A surface that mixes small nonpolar groups with aromatic rings and charged side chains poses a problem of competing needs. A binder gains by shielding the nonpolar parts from water, but it pays for every polar group it buries without a partner. The site considered here is such a surface, on an HNH endonuclease from Kocuria, and the binder is a 68-residue minibinder with three helices. All structures and binding outcomes below come from computation, and none has been measured.

Target sequence: MAGFTMATRRLILERDGATCVLCGKPYRPAFDSIHHRQARGMGGSKDPATNGAANGIVLCGSGTTGHHGWVESHRAEALALGLLVSRHGRQRPDEVPVSFDGGRTWIYLADDGSRLTTERKAS

Starting binder: SAEEERRRINFNAVSQIPEEEFDEEEPEEIRRRMEEMRRIARRGEEASDEERERAFDELLEAIRRRHQ

Folding the sequences together gives this model.
């Protein structure tokens, strides 16, 4: 069953300050989630993009709760903010900008666990 | 510029979203603004950058109002 490795989960948690990117609540391993921006699919995926750090963000809740639940039930809004990345557009998570503040500021996420401004991404 | 490229990527990512990805809980205003972006995208080069940017900014403003 493919998913983020422990090393990748650690990168994502360190990048996000072990807090929900949308509300800042501390991450609780038993209750909260590291969310895949681009879905893996039912049969699992070996696609490196779906298992890299650029594809993960820390969200409070799981299933239908918290901001994880919000993202999954408000797909159009989440897609507009880059919190979800469509598989239909053939876009890679590290190429799709994301906003954690409603579109006021935008960054790119890299598979090495860094956050990049638009200027640094372009250079 | 880097900001122009980012705006282009944002617009394309949103305007290409198929209707099947919408959730039943999405507000009608959000759906209408997404459809407007798709209409602008279908016009291709006949649509101006100002039209694309305005449509996306209005969508973002609607999203922000819902998050308050």
């Amino acid at each position: 069953m493919a998913g983020f490795t422990m090393a990748t989960r650690r990168l994502i948690l360190e990048r996000d300050g072990a807090t929900c990117v949308l509300c800042g609540k501390p991450y609780r391993p038993a209750f909260d989630s590291i969310h895949h921006r681009q879905a893996r699919g039912m049969g699992g995926s070996k696609d490196p993009a779906t298992n890299g750090a650029a594809n993960g963000i820390v969200l409070c809740g799981s299933g239908t709760t918290g901001h994880h639940g919000w993202v999954e039930s408000h797909r159009a809004e989440a897609l507009a903010l880059g919190l979800l990345v469509s598989r239909h557009g053939r876009q890679r998570p590290d190429e799709v900008p994301v906003s954690f503040d409603g579109g006021r500021t935008w960054i790119y996420l890299a598979d090495d666990g860094s956050r990049l401004t638009t200027e640094r991404k372009a250079s | 510029s880097a900001e122009e490229e980012r705006r282009r990527i944002n617009f394309n990512a949103v305007s290409q979203i198929p209707e099947e990805e919408f959730d039943e809980e999405e507000p009608e205003e959000i759906r209408r603004r997404m459809e407007e972006m798709r209409r602008i995208a279908r016009r291709g080069e006949e649509a101006s950058d100002e039209e694309r940017e305005r449509a996306f900014d209005e969508l973002l403003e609607a999203i922000r109002r819902r998050h308050q």

At the outset, the binder's first helix lies across target P97 and W106. The loop after it passes target R75, S86 and H88. The second helix meets target A76 and E77, and the third runs past target A80, W106 and W70. Each mutant carries several edits and is compared with the template, the best design so far, which begins as the starting binder. Edits always refer to binder positions.

Mutant 1 combines E3Q, I9V and F22L, and predicted binding is essentially unchanged. In the first helix, binder V9 rests on target P97 as isoleucine does, and Q3 only grazes the target. In the loop, binder L22 takes over the phenylalanine's contact with target A76. Smaller nonpolar side chains appear adequate at 9 and 22, but the edits are not kept.

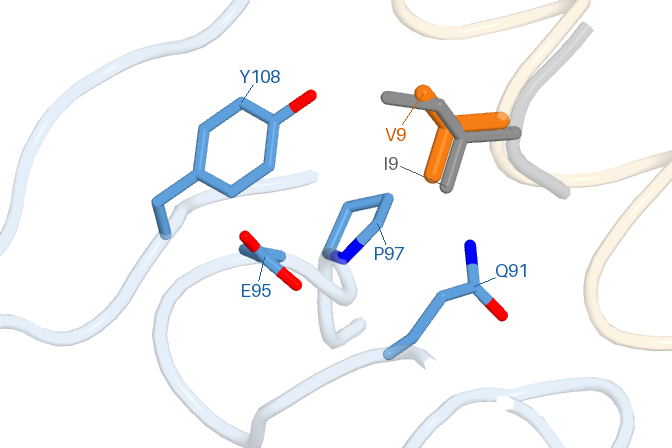
I9V is shown near target Q91, E95, P97 and Y108, with the old side chain gray, the new one orange and target residues blue. Dashes in these pictures mark polar contacts in a single prediction; some don't hold up in repeat predictions, and the text doesn't count them.

Mutant 2, with F22L, I30W and L60R, is predicted to diminish binding sharply. No reliable pose emerges, so only the old contacts can guide us. Since F22L is tolerated in mutant 1, suspicion falls on its companions. A tryptophan may be too bulky where binder I30 meets target E77, and arginine brings a charge to where binder L60 covers target G103 and W106. The template stays.

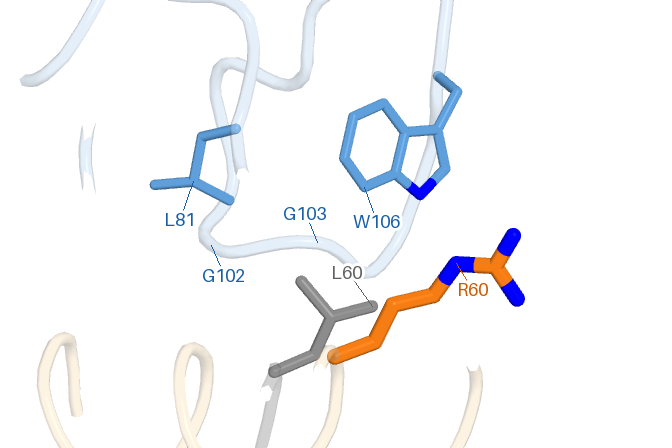
L60R is shown with target L81, G102, G103 and W106.

With N10M, P18A and R64A, mutant 3 has a far weaker modelled interaction and is discarded. Its position on the target is uncertain. In the template, binder N10 touches target W106, P18 leans on target H88, and R64 hydrogen bonds to the backbone of target G102. Alanine cannot supply that side-chain bond, and removing proline may loosen the loop, but the effects cannot be separated.

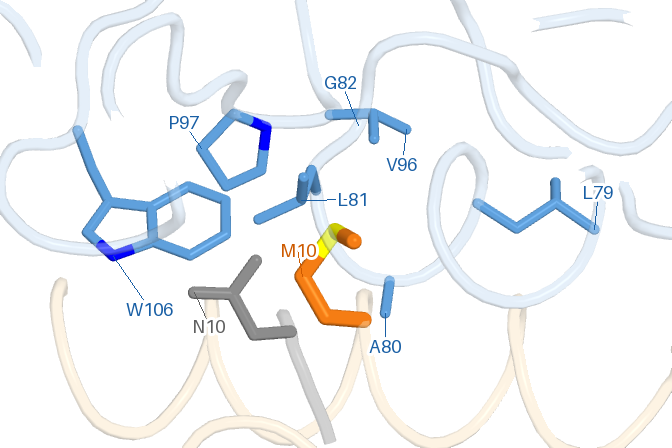
N10M is shown among target L79, A80, L81, G82, P97 and W106.

Mutant 4 introduces A13S, F56V and H67K, which together are predicted to destabilize the complex severely. Again the binder cannot be placed with confidence. Two rings disappear from its third helix: F56, which lies against target W106, and H67, which lies against target W70. Valine and lysine plausibly cover those broad indole rings less well. Binder A13 only skims target Q91, so its part is unclear. Nothing carries forward.

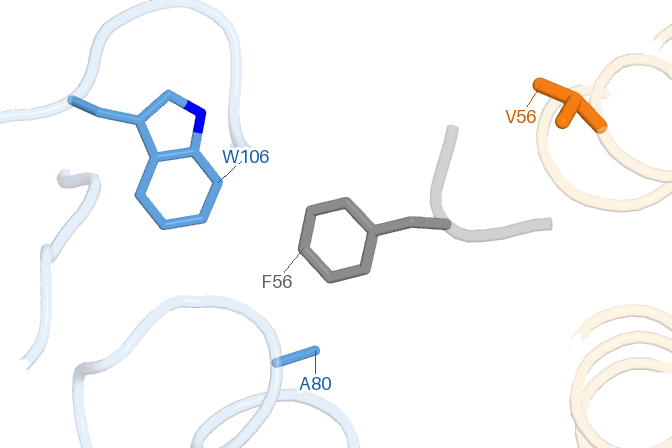
F56V is laid onto the template's pose beside target A80 and W106.

For mutant 5, bearing E3P, E25Q and F56H, the modelled interaction also gets much weaker. It has no dependable pose and is set aside. Binder E3 and E25 have little contact to lose, though proline can disturb a helix. Histidine keeps a ring at position 56, but a smaller, more polar one that may be a poorer partner for target W106.

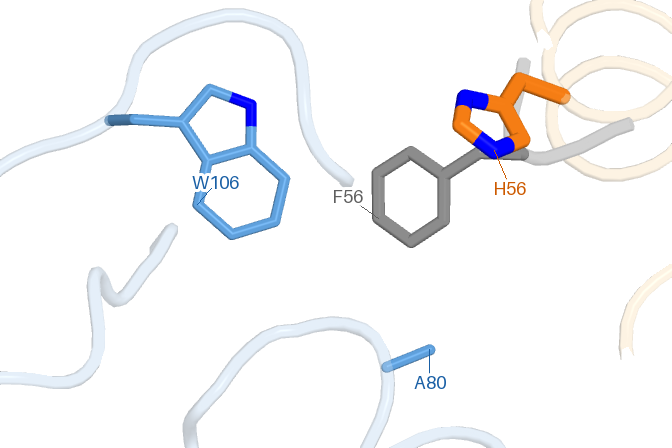
F56H is laid onto the template's pose next to target A80 and W106.

Mutant 6 carries I9V, F22L and M34F and is predicted to boost binding. Binder V9 stays on target P97, while L22 and F34 both lie against target A76. Elsewhere, binder N10 reaches target P97 and the backbone of binder A13 hydrogen bonds to target Q91, although binder E26 and I30 give up some contacts. The comparison with mutant 1 points toward F34, whose rigid ring may cover a small alanine better than flexible methionine does. That is only a suggestion, since the two mutants also differ at position 3. Mutant 6 becomes the template.

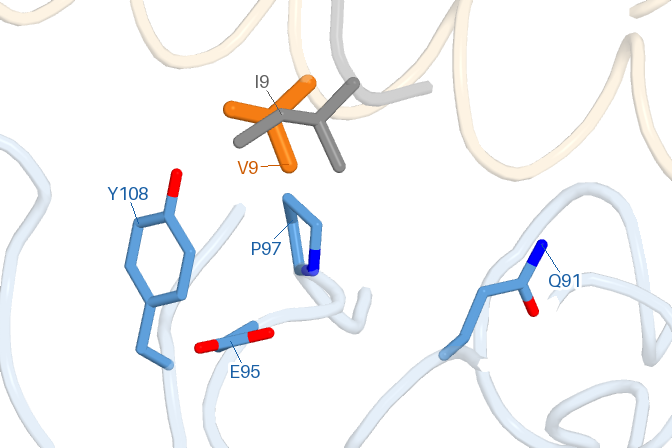
I9V is shown with target Q91, E95, P97 and Y108.

N10Q, A13E and D23S, the edits of mutant 7, are predicted to diminish binding greatly. Binder Q10 still touches target P97 and W106. Binder E13 trades the bond to target Q91 for one to the backbone of target S86, and binder S23 bonds to the backbone of target S73. However, binder A2 and R6 lose contacts near the start of the first helix. Larger side chains at 10 and 13 may displace that helix, at a cost the new hydrogen bonds do not repay. The template is retained.

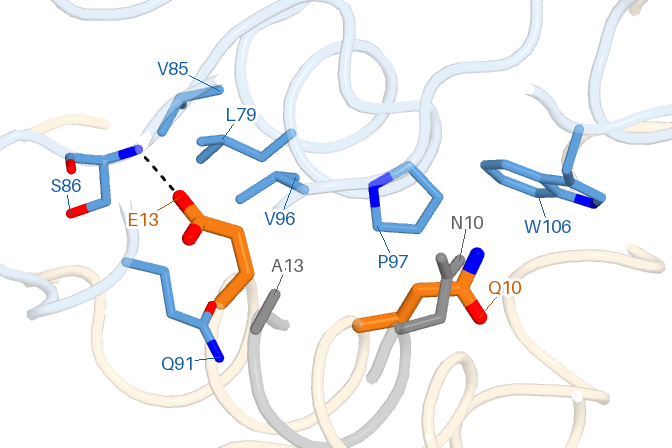
A13E and N10Q are shown with target L79, V85, S86, Q91, V96, P97 and W106.

In mutant 8, E26N, R64M and R66F are predicted to destabilize the complex markedly. The binder adopts a different pose, with N26 at target Y27 and R28, M64 at target M6 and R10, and F66 at target P29 and A30. The edits remove binder R64's bond to target G102 and binder R66's salt bridge with target E77. These polar links may help fix the original orientation, and the mutant is not kept.

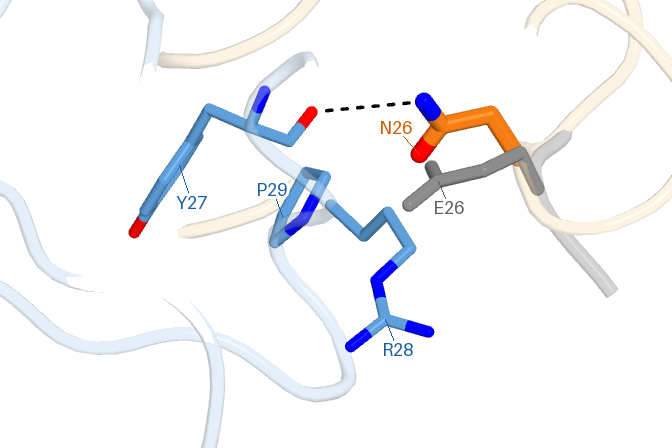
E26N is shown near target Y27, R28 and P29, with the template laid onto the mutant's pose.

Mutant 9 has E26K, F56S and R66N, and its modelled interaction gets far weaker. Binder E26 sits near the like charge of target E77, and K26 turns that repulsion into a salt bridge. Yet binder N66 loses the arginine's salt bridge to the same residue, and binder S56 no longer holds target W106. One favorable charge pair apparently cannot offset those losses, so the template stands.

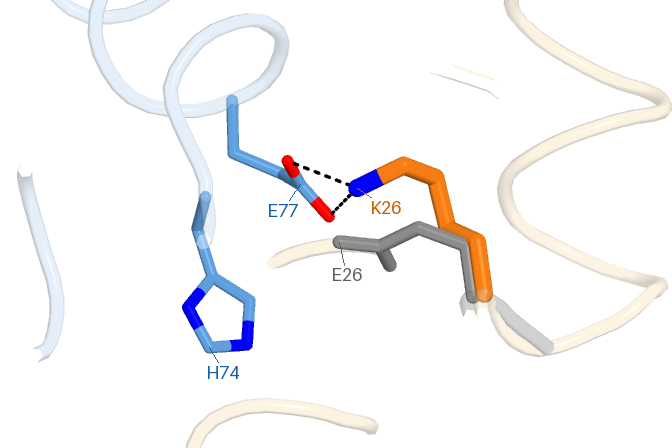
E26K is shown with target H74 and E77, with the template laid onto the mutant's pose.

A2Y, N10W and H67Y give mutant 10, for which predicted binding falls steeply. Binder Y2 shifts to target A122, and binder Y67 leaves target W70 for L81 and G102. Binder W10 keeps its place on target P97 and W106, but binder F56 loses W106 and binder R6 loses P97. The added bulk seems to push neighboring side chains off their partners. These edits are dropped.

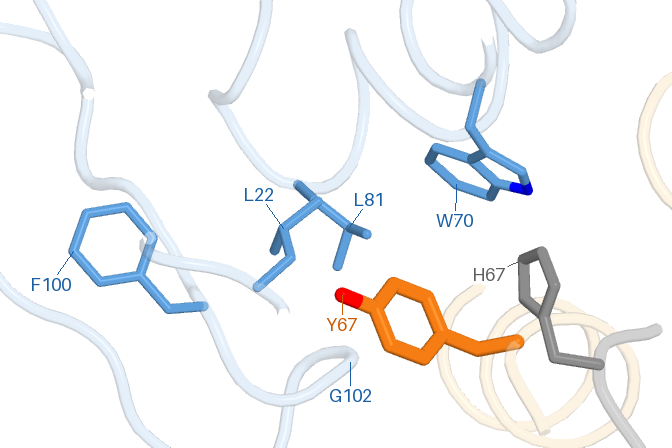
H67Y is shown with target L22, W70, L81, F100 and G102, with the template laid onto the mutant's pose.

Mutant 11, made with A2I, Q16W and E21V, is predicted to destabilize the complex drastically. No trustworthy pose remains. Binder A2 and Q16 are peripheral, whereas binder E21 forms a salt bridge with target R75 and hydrogen bonds to target S86 and H88. A valine side chain can do none of this, which makes it the likeliest cause, although the bulky W16 may contribute. The template is unchanged.

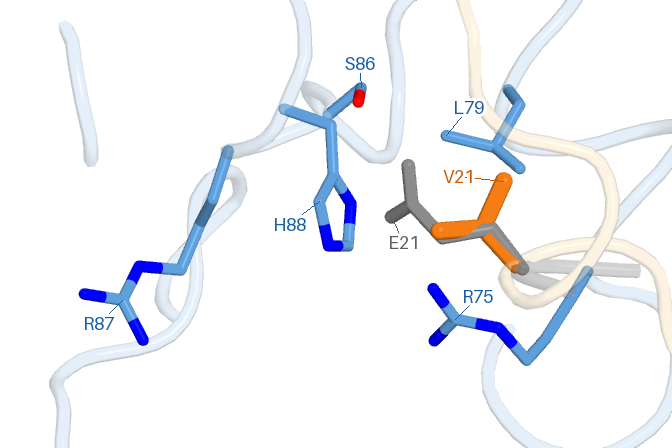
E21V is laid onto the template's pose among target R75, L79, S86, R87 and H88.

With E3Q, R6L and N10A, the modelled interaction of mutant 12 gets stronger. Binder Q3 now rests on target T105 and hydrogen bonds to the backbone of target W106. Binder L6 keeps the arginine's contacts with target P97, W106 and Y108, adds I107, and touches T117 instead of T118. Binder A10 maintains its contacts with a mere methyl group. Binder R7 also reaches target W106, and binder F34 reaches target A80, while binder A2 loses contacts. A plausible reading is that compact nonpolar side chains let the first helix settle onto this patch with less polar surface to bury. The credit belongs to the set, and mutant 12 becomes the template.

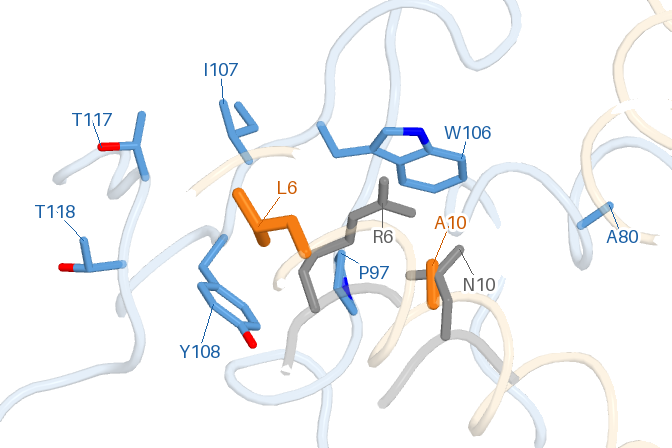
R6L and N10A are shown with target A80, P97, W106, I107, Y108, T117 and T118.

Mutant 13 combines V9F, I30V and R64K and is predicted to diminish binding. Binder F9 finds no partner beyond target P97. In the second helix, V30 falls short of target E77 and F34 loses target A80. Binder K64 preserves the positive charge but not the hydrogen bond to target G102, a reminder that lysine lacks arginine's reach and geometry. The template stays in place.

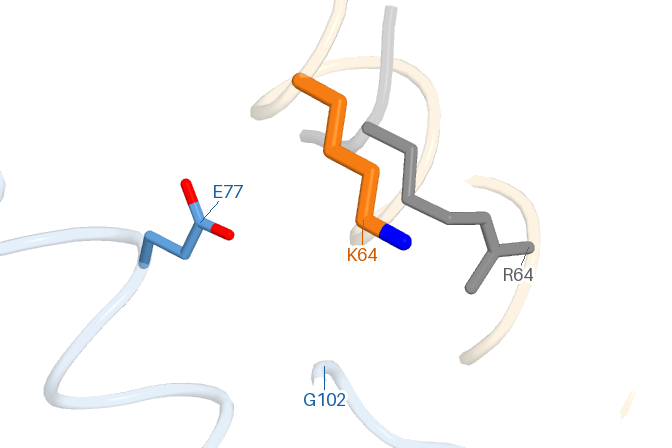
R64K is shown near target E77 and G102, with the template laid onto the mutant's pose.

V9A, I17L and I63F leave the predicted binding of mutant 14 about level. Binder A9 still touches target P97, binder L17 still covers target L79, and binder F63 spans target A76 and E77. Binder Q16 and H67 gain hydrogen bonds to target Q91 and E77, respectively, while binder E21 loses its backbone bond to target R75 and some packing. Gains and losses may cancel, and the edits are not adopted.

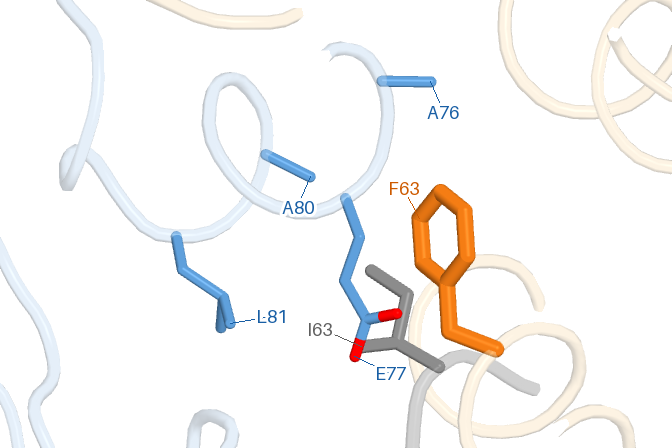
I63F is shown with target A76, E77, A80 and L81.

For mutant 15, carrying E21L, I30R and F34Y, the modelled interaction gets much weaker. The binder has no well-defined pose. Like valine, leucine at 21 cannot pair with target R75 or S86. Binder R30 might have been expected to suit target E77, but it brings no rescue, and binder Y34 adds a hydroxyl near the nonpolar target A76 and A80. The template is kept.

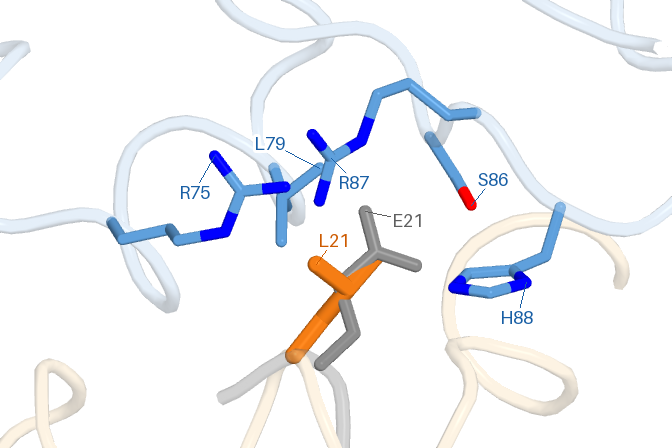
E21L is laid onto the template's pose among target R75, L79, S86, R87 and H88.

The edits A2E, I30V and L59T in mutant 16 are predicted to destabilize the complex. Binder E2 gains a hydrogen bond to target T117, but binder V30 again slips off target E77, and T59 loses the leucine's contact with target A80. Nearby, binder L60 and R64 stop packing against target G103 and G102. A bond at the rim seems poor compensation for thinner packing, and the mutant is set aside.

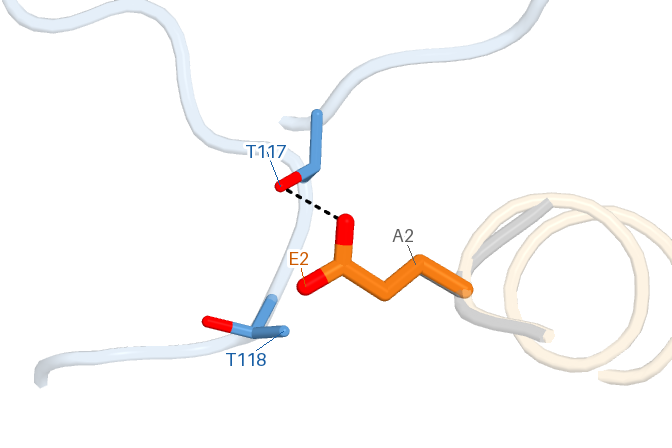
A2E is shown beside target T117 and T118.

Mutant 17, with Q3M, I17R and R64M, is predicted to diminish binding severely. Its placement is unreliable, so the template's contacts must serve as the guide. The methionines cannot reproduce the side-chain bonds from binder Q3 and R64 to the backbone of target W106 and G102. Binder R17 also puts a charge where isoleucine covers target L79. None of the edits is kept.

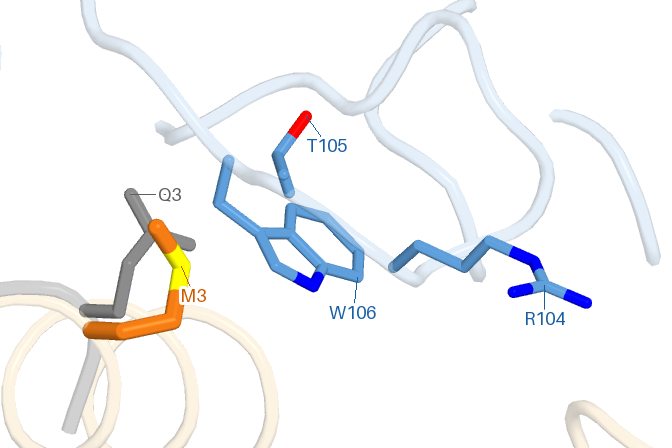
Q3M is shown with target R104, T105 and W106.

In mutant 18, A10Y, P18L and I63A are predicted to destabilize the complex greatly. No convincing pose is found. Tyrosine may crowd the space that binder A10 occupies against target P97 and W106. Binder L18 gives up proline's rigidity beside target H88, and binder A63 has less surface to offer target E77. The template stands.

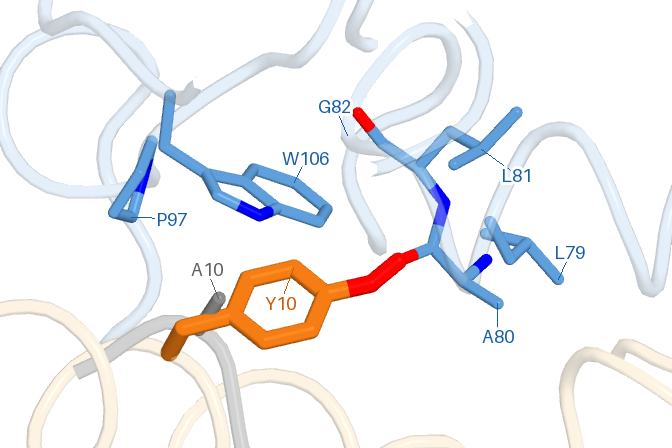
A10Y is shown among target L79, A80, L81, G82, P97 and W106.

The best design overall is mutant 12, which carries E3Q, R6L, I9V, N10A, F22L and M34F. It is predicted to bind far better than the starting binder, and its interface is modelled with confidence.

Final binder: SAQEELRRVAFNAVSQIPEEELDEEEPEEIRRRFEEMRRIARRGEEASDEERERAFDELLEAIRRRHQ

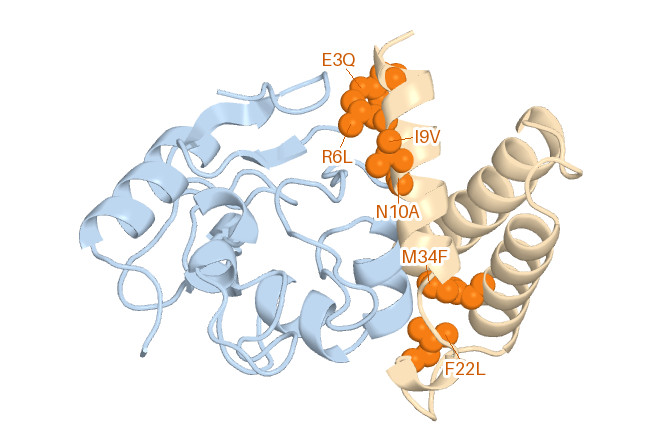
The final complex is shown with the target pale blue, the binder pale orange and the side chains that differ from the start as orange spheres.

Because edits come in groups, the preferences of this target are inferences. The predictions favor close nonpolar cover of target P97 and W106, with leucine at binder position 6, alanine at 10, phenylalanine at 56 and leucine at 60. Every replacement larger than asparagine at 10, and every replacement at 56, accompanies a large predicted loss. Over target A76, E77 and A80, they favor phenylalanine at binder 34, isoleucine at 30 and leucine at 59. Binder positions 9, 17, 22 and 63 appear to accept some variation among nonpolar side chains.

Around this packing, the predictions favor well-placed polar groups: binder E21 for target R75 and S86, binder R66 for target E77, and binder Q3 and R64 for the backbone of target W106 and G102. They disfavor making 21 or 64 nonpolar, putting charges at 17 or 60, and giving up packing in exchange for an isolated hydrogen bond or salt bridge.